Target, a bacterial DUF2958 domain-containing protein: MKLLTKEIEKKLPPLSTNDNKKPEDIQIIIKFFHAYSNWTWYAIEGEREGDDFVFYGYVRGCENELGHFSLSELEEIRIKGIGIERDMYFGKHSLAEAMAKRL

Starting design, an 88-residue minibinder: SAVEKARKLLEVWLRILDRKLEKLKNSGDTEAYNRVYSKSKEVFRKFSKFLKRVKKGGNPSLEELVRLIFAARRLIREAERALKRRRQ

Predicted starting complex, target first:
């Protein structure tokens, strides 16, 4: 599946846009997930960097923390032959909600 | 190739690190800036040497690129933590 479309890219504010906002006031724009693991990426902002695209958001995996991740990194992940997917049915959620529980 | 993908990814993270360093400098936390900057200079220097070696026909090292990627990402996280502490 295509992880980042032009339509979704337009919804992402640039990196650092949310630096002065509280987590409860920050909307998650995209949820990426792996269907056969607990790895989940909640992107709140992003921008193009060279031939790649860099996101910032909350990552649930080996550790649960805010951090940067790139489109190329997500596209290379394969676990049991299965790649990363974008949640097409992800509702409206704040960053605070994602940090408190798995959405 | 794996080497080319790793080189491109490192370039992405070094651009992000450079932006974080600029923010840290502008934050007024000179101790955090100096600490992260001094460590970052080593990563930039090693990557520059890697590029010069490859330009001269030397063997690229995937292991070296991966180590530099991890180093760059650690420094980005260190800069982020310092920026967040500044706001508290």
């Amino acid at each position: 599946m295509k992880l980042l479309t032009k339509e979704i890219e337009k919804k992402l504010p640039p990196l650092s846009t949310n630096d002065n906002k509280k987590p409860e006031d920050i909307q998650i724009i995209i949820k990426f997930f792996h269907a056969y693991s607990n790895w989940t990426w909640y992107a709140i902002e992003g921008e193009r960097e060279g031939d790649d695209f860099v996101f910032y958001g909350y990552v649930r995996g080996c550790e649960n923390e805010l951090g940067h991740f790139s489109l190329s990194e997500l596209e290379e992940i394969r676990i049991k032959g299965i790649g990363i997917e974008r949640d097409m049915y992800f509702g409206k959620h704040s960053l605070a909600e994602a940090m408190a529980k798995r959405l | 190739s794996a080497v080319e993908k790793a080189r491109k990814l490192l370039e992405v993270w070094l651009r992000i690190l450079d932006r974080k360093l600029e923010k840290l400098k502008n934050s007024g936390d000179t101790e955090a800036y100096n600490r992260v900057y001094s460590k970052s200079k080593e990563v930039f220097r090693k990557f520059s040497k890697f590029l010069k070696r490859v330009k001269k026909g030397g063997n690229p090292s995937l292991e070296e690129l991966v180590r530099l990627i991890f180093a760059a990402r650690r420094l980005i996280r260190e800069a982020e933590r310092a920026l967040k502490r500044r706001r508290q």

The site on the target centred on strand residues V54, H68 and F69, bordered by acidic residues including D19, E47, E49, E73 and E76. The binder met this surface with helices 1 and 3. All structures and binding effects described here were predicted by a model, and none was measured. Each round made substitutions in the working design, meaning the best design so far.

## Round 1: R15K and R19E

In binder helix 1, R15 formed a salt bridge with target E49, and R19 with target E47 and E49. Following R15K and R19E, the binder was predicted to bind far less tightly, and the pair was dropped. The model could not place it reliably. A glutamate facing glutamates probably caused repulsion, though R15K may have contributed.

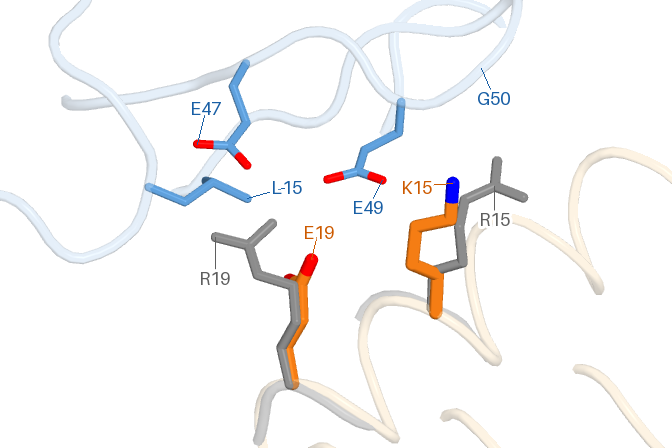
R19E and R15K overlaid on the earlier pose near target L15, E47, E49 and G50, with old side chains gray, new ones orange and target residues blue. The close-ups each come from a single predicted structure, whose polar contacts are dashed; only those that persist from model to model count as bonds in the text.

## Round 2: K23T and E80F

Binder K23, in helix 1, hydrogen-bonded to target S16 and paired with target D19, while E80, in helix 3, rested against target H68. In the model, K23T with E80F appeared to compromise binding severely, and neither was kept. No dependable complex emerged. The lost lysine contacts or the bulky new ring could have been responsible.

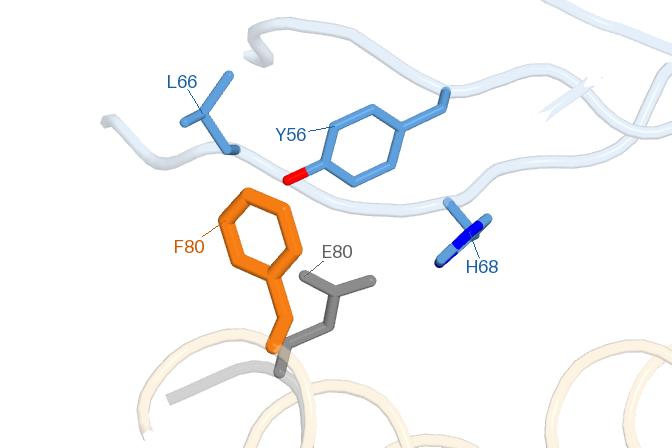
E80F beside target Y56, L66 and H68.

## Round 3: L9R and K23L

Binder L9, in helix 1, lay against target E73, and K23 engaged target S16 and D19. The L9R and K23L variant was predicted to perform far worse than the working design and was discarded. Its position on the target was uncertain. Like round 2, it removed K23, which suggested that the lysine mattered without isolating its role.

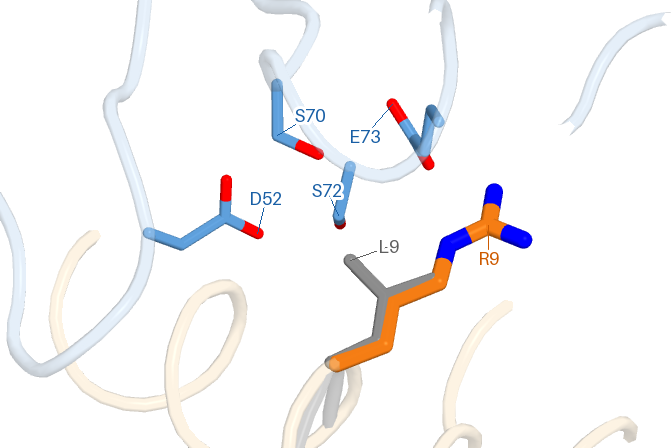
L9R overlaid on the earlier pose, with target D52, S70, S72 and E73.

## Round 4: R19M and K84G

Binder R19 paired with target E47 and E49, whereas K84, in helix 3, only grazed target Y56 and L66. After R19M and K84G, predicted binding was weaker, so the working design stayed. Neither new residue held a lasting contact, although binder K5 gained packing against target E76. Glycine may have destabilized helix 3, but its effect could not be separated from the loss of the salt bridges.

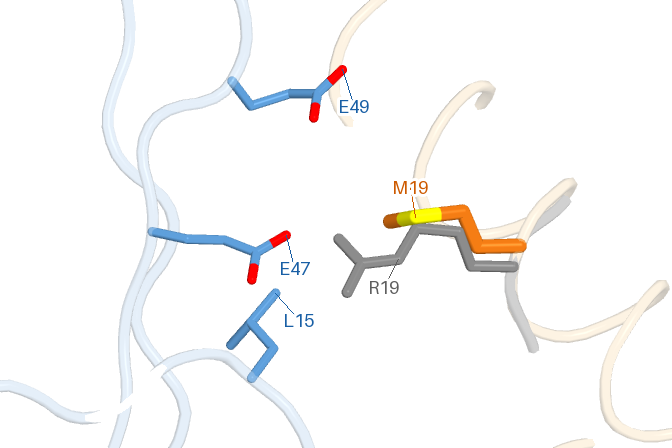
R19M near target L15, E47 and E49.

## Round 5: W13S

Binder W13, in helix 1, nestled against target V54, H68, F69, S70 and E73, and hydrogen-bonded to that glutamate. The calculation indicated that W13S greatly weakened binding, and it was set aside. No clear binding mode remained. Serine was probably much too small to cover the surface beneath the indole ring.

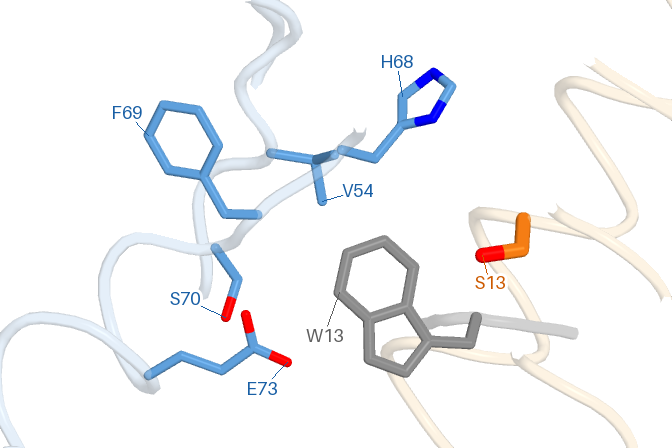
W13S among target V54, H68, F69, S70 and E73.

## Round 6: K20E

Binder K20, in helix 1, lightly brushed target S16 and H68. The K20E variant outperformed the working design in predicted binding and replaced it. The glutamate only skimmed target H68, while binder R19 gained packing against target L15. Direct contacts explained little, but removing a positive charge between binder R19 and K23 may have helped those side chains settle.

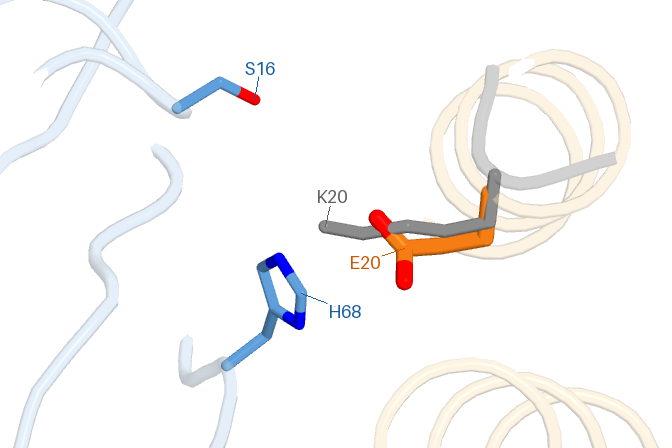
K20E beside target S16 and H68.

## Round 7: K84R

In the new working design, binder K84 leaned on target L66. Following K84R, the binder was expected to bind more tightly, and the substitution was carried forward. Arginine retained that packing and added a hydrogen bond to target Y56. Its longer reach and broad guanidinium group probably made polar partners easier to engage.

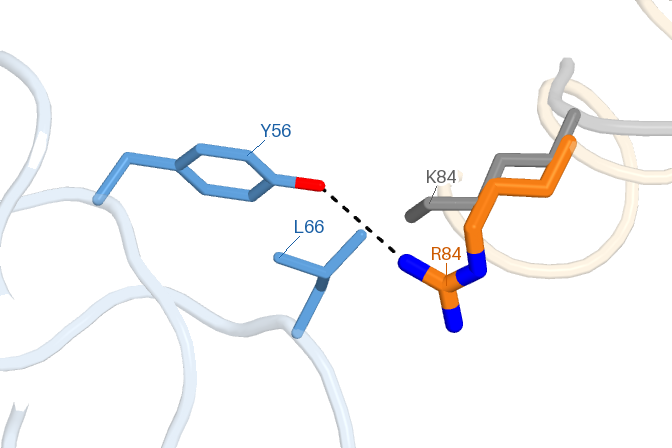
K84R beside target Y56 and L66.

## Round 8: W13K

Binder W13 still covered target V54, H68, F69, S70 and E73. According to the model, W13K badly compromised binding, and tryptophan stayed. The variant had no reliable placement. Although lysine could in principle pair with target E73, its thin, flexible chain was probably a poor replacement for a broad ring.

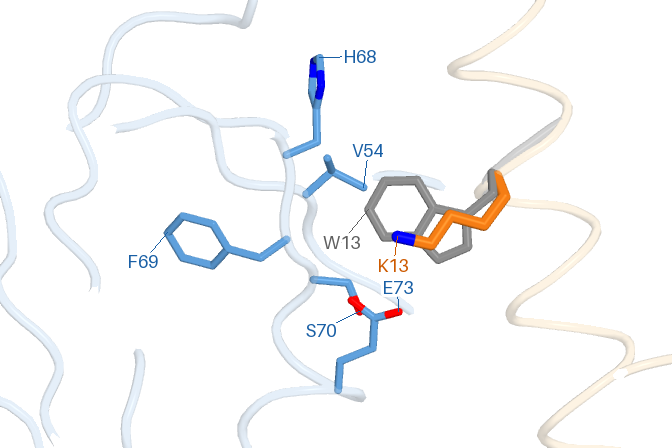
W13K overlaid on the earlier pose, with target V54, H68, F69, S70 and E73.

## Round 9: R81H

Binder R81, in helix 3, formed salt bridges with target E63 and E65. The R81H variant was predicted to perform on par with the working design and was not adopted. Histidine made only glancing contact with target E65. The lost bridges apparently added little, perhaps because water competes well for charges at the edge of an interface.

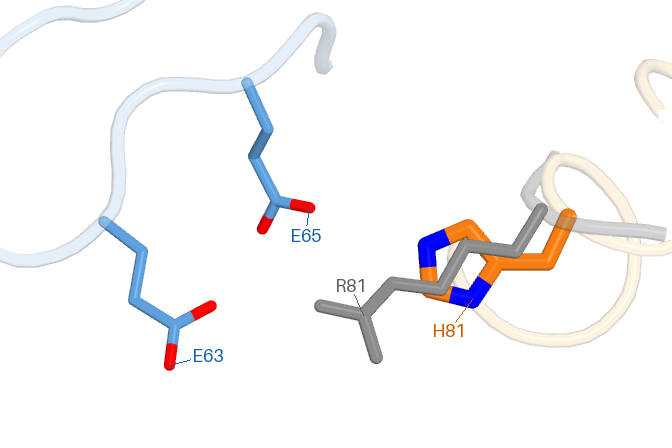
R81H near target E63 and E65.

## Round 10: L9R and E80D

Binder L9 touched target E73, while E80 lay against target Y56 and H68 and hydrogen-bonded to the tyrosine. With L9R and E80D, predicted binding tightened, and both joined the working design.

R9 formed a hydrogen bond to target S72 and a salt bridge with target E76, and the shorter D80 hydrogen-bonded to target H68. Binder E20 and I76 also settled against that histidine, and R84 paired with target E65, although W13 lost its hydrogen bond to target E73. Better charge pairing and a closer fit may both have helped, so neither substitution could take sole credit. The result also pointed to K23L as the likelier problem in round 3, though the surrounding sequence had changed.

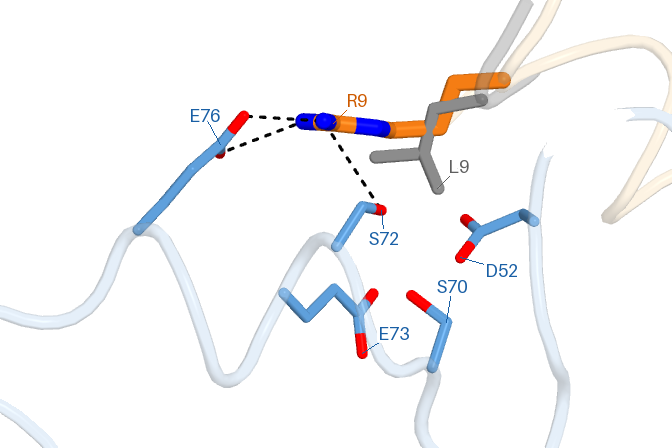
L9R with target D52, S70, S72, E73 and E76.

## Round 11: R84Y

Binder R84 paired with target E65, rested on target L66 and hydrogen-bonded to that leucine's backbone. In the calculation, R84Y appeared neutral, so arginine remained. Tyrosine packed against target L66 and M99, while binder R77 picked up salt bridges with target E63 and E65. These gains plausibly offset the lost polar contacts.

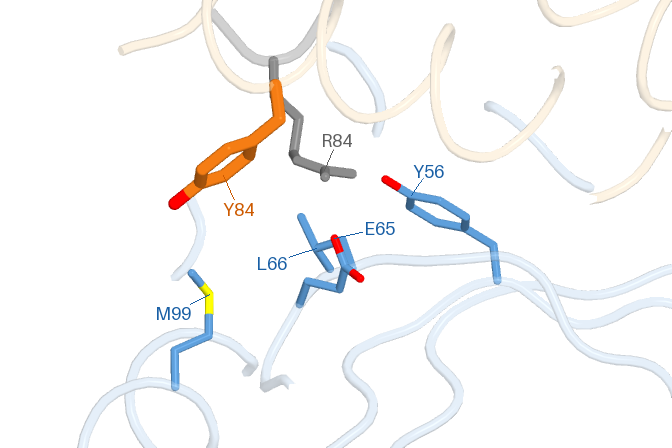
R84Y with target Y56, E65, L66 and M99.

## Round 12: I16V

Binder I16, one helical turn from W13, sat against target E49, V54 and H68. The I16V variant roughly matched the working design in predicted binding and was not taken forward. Valine lost touch with target E49 but kept the other contacts, suggesting that a smaller branched hydrophobic residue supplied enough packing.

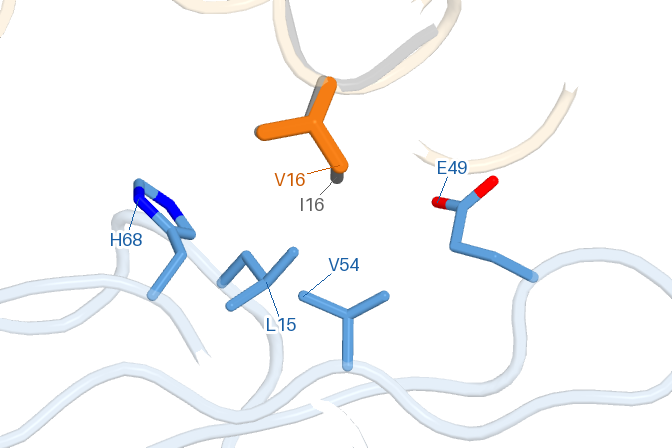
I16V near target L15, E49, V54 and H68.

## Round 13: W13H

Binder W13, now without its hydrogen bond, still packed against target V54, H68, F69, S70 and E73. Following W13H, the binder was predicted to bind far less tightly, and the change was rejected. The model found no convincing complex. Aromatic character alone seemed insufficient, histidine being smaller and more polar than tryptophan.

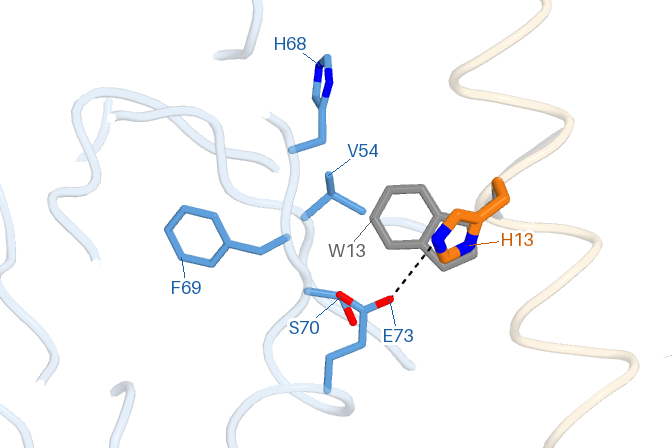
W13H among target V54, H68, F69, S70 and E73.

## Round 14: W13L and I16K

Binder W13 and I16 shared target V54 and H68, with W13 extending to target F69, S70 and E73, and I16 to target E49. As modelled, W13L with I16K sharply impaired binding, and both were dropped. No trustworthy arrangement emerged. Leucine probably covered too little surface, and lysine may have put a charge into a packed region, but their effects were not separated.

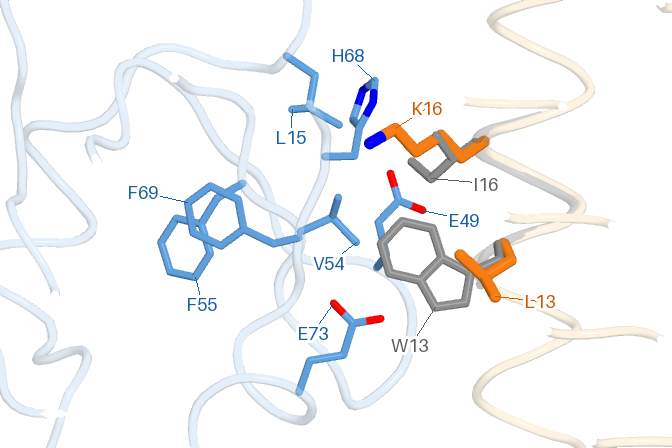
W13L and I16K overlaid on the earlier pose, with target L15, E49, V54, F55, H68, F69 and E73.

## Round 15: E20L

Binder E20 rested against target H68. The E20L variant was computed to perform about as well as the working design, which stayed unchanged. Leucine kept the contact, and binder D80 gained a hydrogen bond to the backbone of target H68. Binder R9 lost its bond to target S72, and R19 and I76 lost packing against target L15 and H68, respectively. Round 6 may therefore have owed more to removing lysine than to adding an acid.

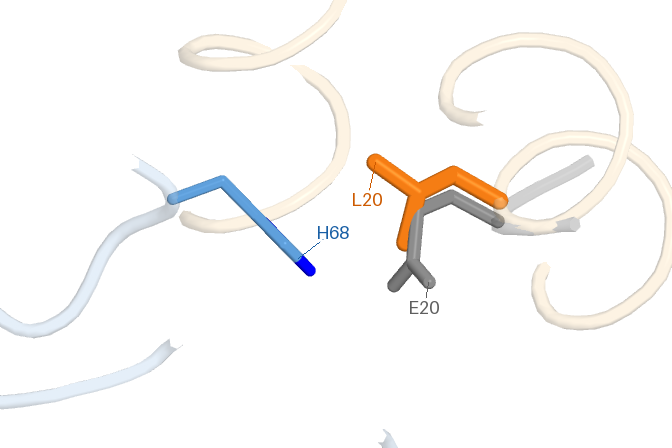
E20L beside target H68.

## Round 16: R19I and R87A

Binder R19 paired with target E47 and E49, and held target L15 through packing and a backbone hydrogen bond. Binder R87, at the end of helix 3, engaged target D19 in all of those ways. In the model, R19I with R87A appeared neutral, and the arginines were retained.

I19 only brushed target S16, E47 and E49, and A87 had no stable partner. Binder D80 traded its hydrogen bond to target H68 for bonding and packing with target Y56. The contacts did not readily explain why such losses cost so little.

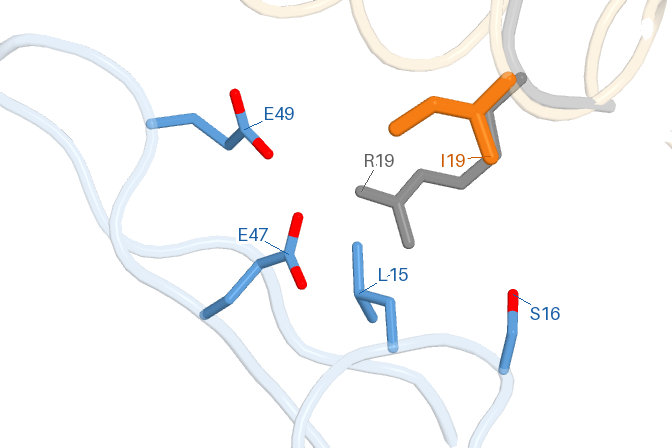
R19I near target L15, S16, E47 and E49.

## Round 17: R9Q and R15V

Binder R9 engaged target S72 and E76, and R15 paired with target E49. The R9Q and R15V variant was predicted to fare far worse than the working design and was discarded. It could not be positioned with confidence. Removing both positive charges probably weakened helix 1's attraction to the acidic surface, though either substitution might have dominated.

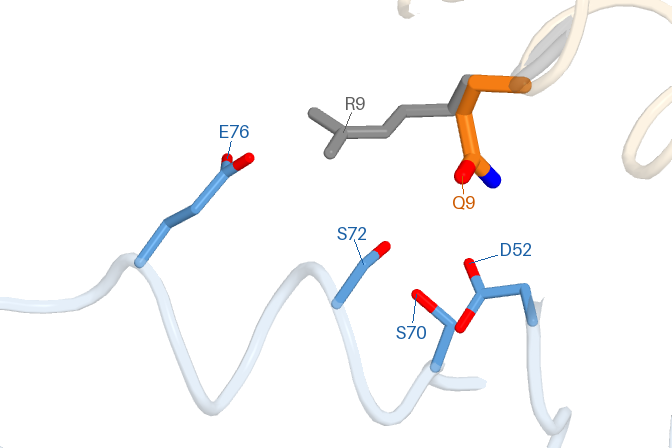
R9Q overlaid on the earlier pose, with target D52, S70, S72 and E76.

## Round 18: W13N

Binder W13 lay across target V54, H68, F69, S70 and E73. After W13N, predicted binding was far weaker, and the working design stood. No well-defined complex formed in the model, probably because a small polar amide could not reproduce the indole's packing.

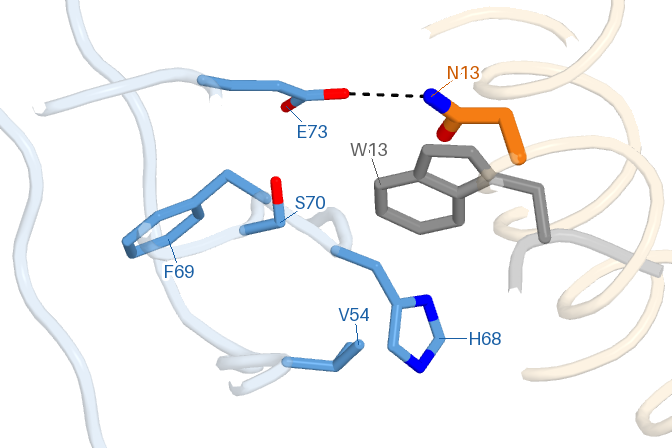
W13N among target V54, H68, F69, S70 and E73.

## What the predictions favored

The best design overall carried L9R, K20E, E80D and K84R, and its predicted binding was far better than that of the starting design.

Final sequence: SAVEKARKRLEVWLRILDRELEKLKNSGDTEAYNRVYSKSKEVFRKFSKFLKRVKKGGNPSLEELVRLIFAARRLIREADRALRRRRQ

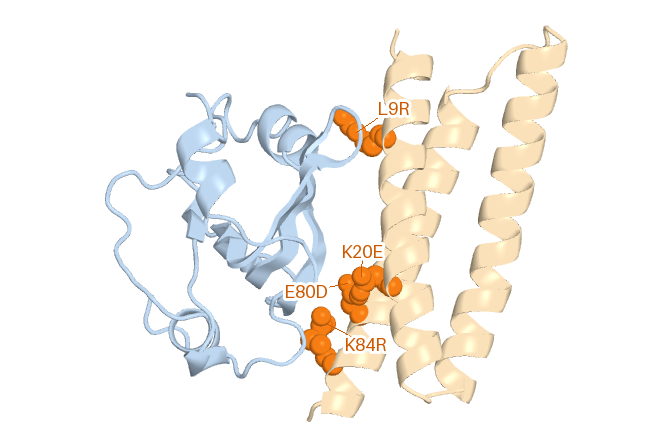
The whole final complex, with the target pale blue, the binder pale orange and side chains that differ from the start as orange spheres.

Above all, the predictions favored tryptophan at binder position 13, spread over target V54, H68, F69, S70 and E73. Serine, lysine, histidine and asparagine each caused a large predicted loss alone, as did leucine together with I16K. Beside it, position 16 suited a branched hydrophobic residue, either isoleucine or valine.

Around that core, the predictions favored positive binder residues facing target acids: R9 toward E76, R15 toward E49 and K23 toward D19. The evidence for these, and for binder D80 against target H68, came only from paired substitutions. At binder position 84, arginine improved on lysine and tyrosine matched arginine, both resting on target L66. At position 20, glutamate improved on lysine and leucine matched glutamate.

Not every salt bridge was needed, since binder R81 could be replaced at little predicted cost, as could R19 and R87 together. The changes to avoid were any tested replacement of W13 and, less certainly, removing K23, stripping the charges from both R9 and R15, or introducing lysine at 16, an acid at 19, a bulky ring at 80 or glycine at 84.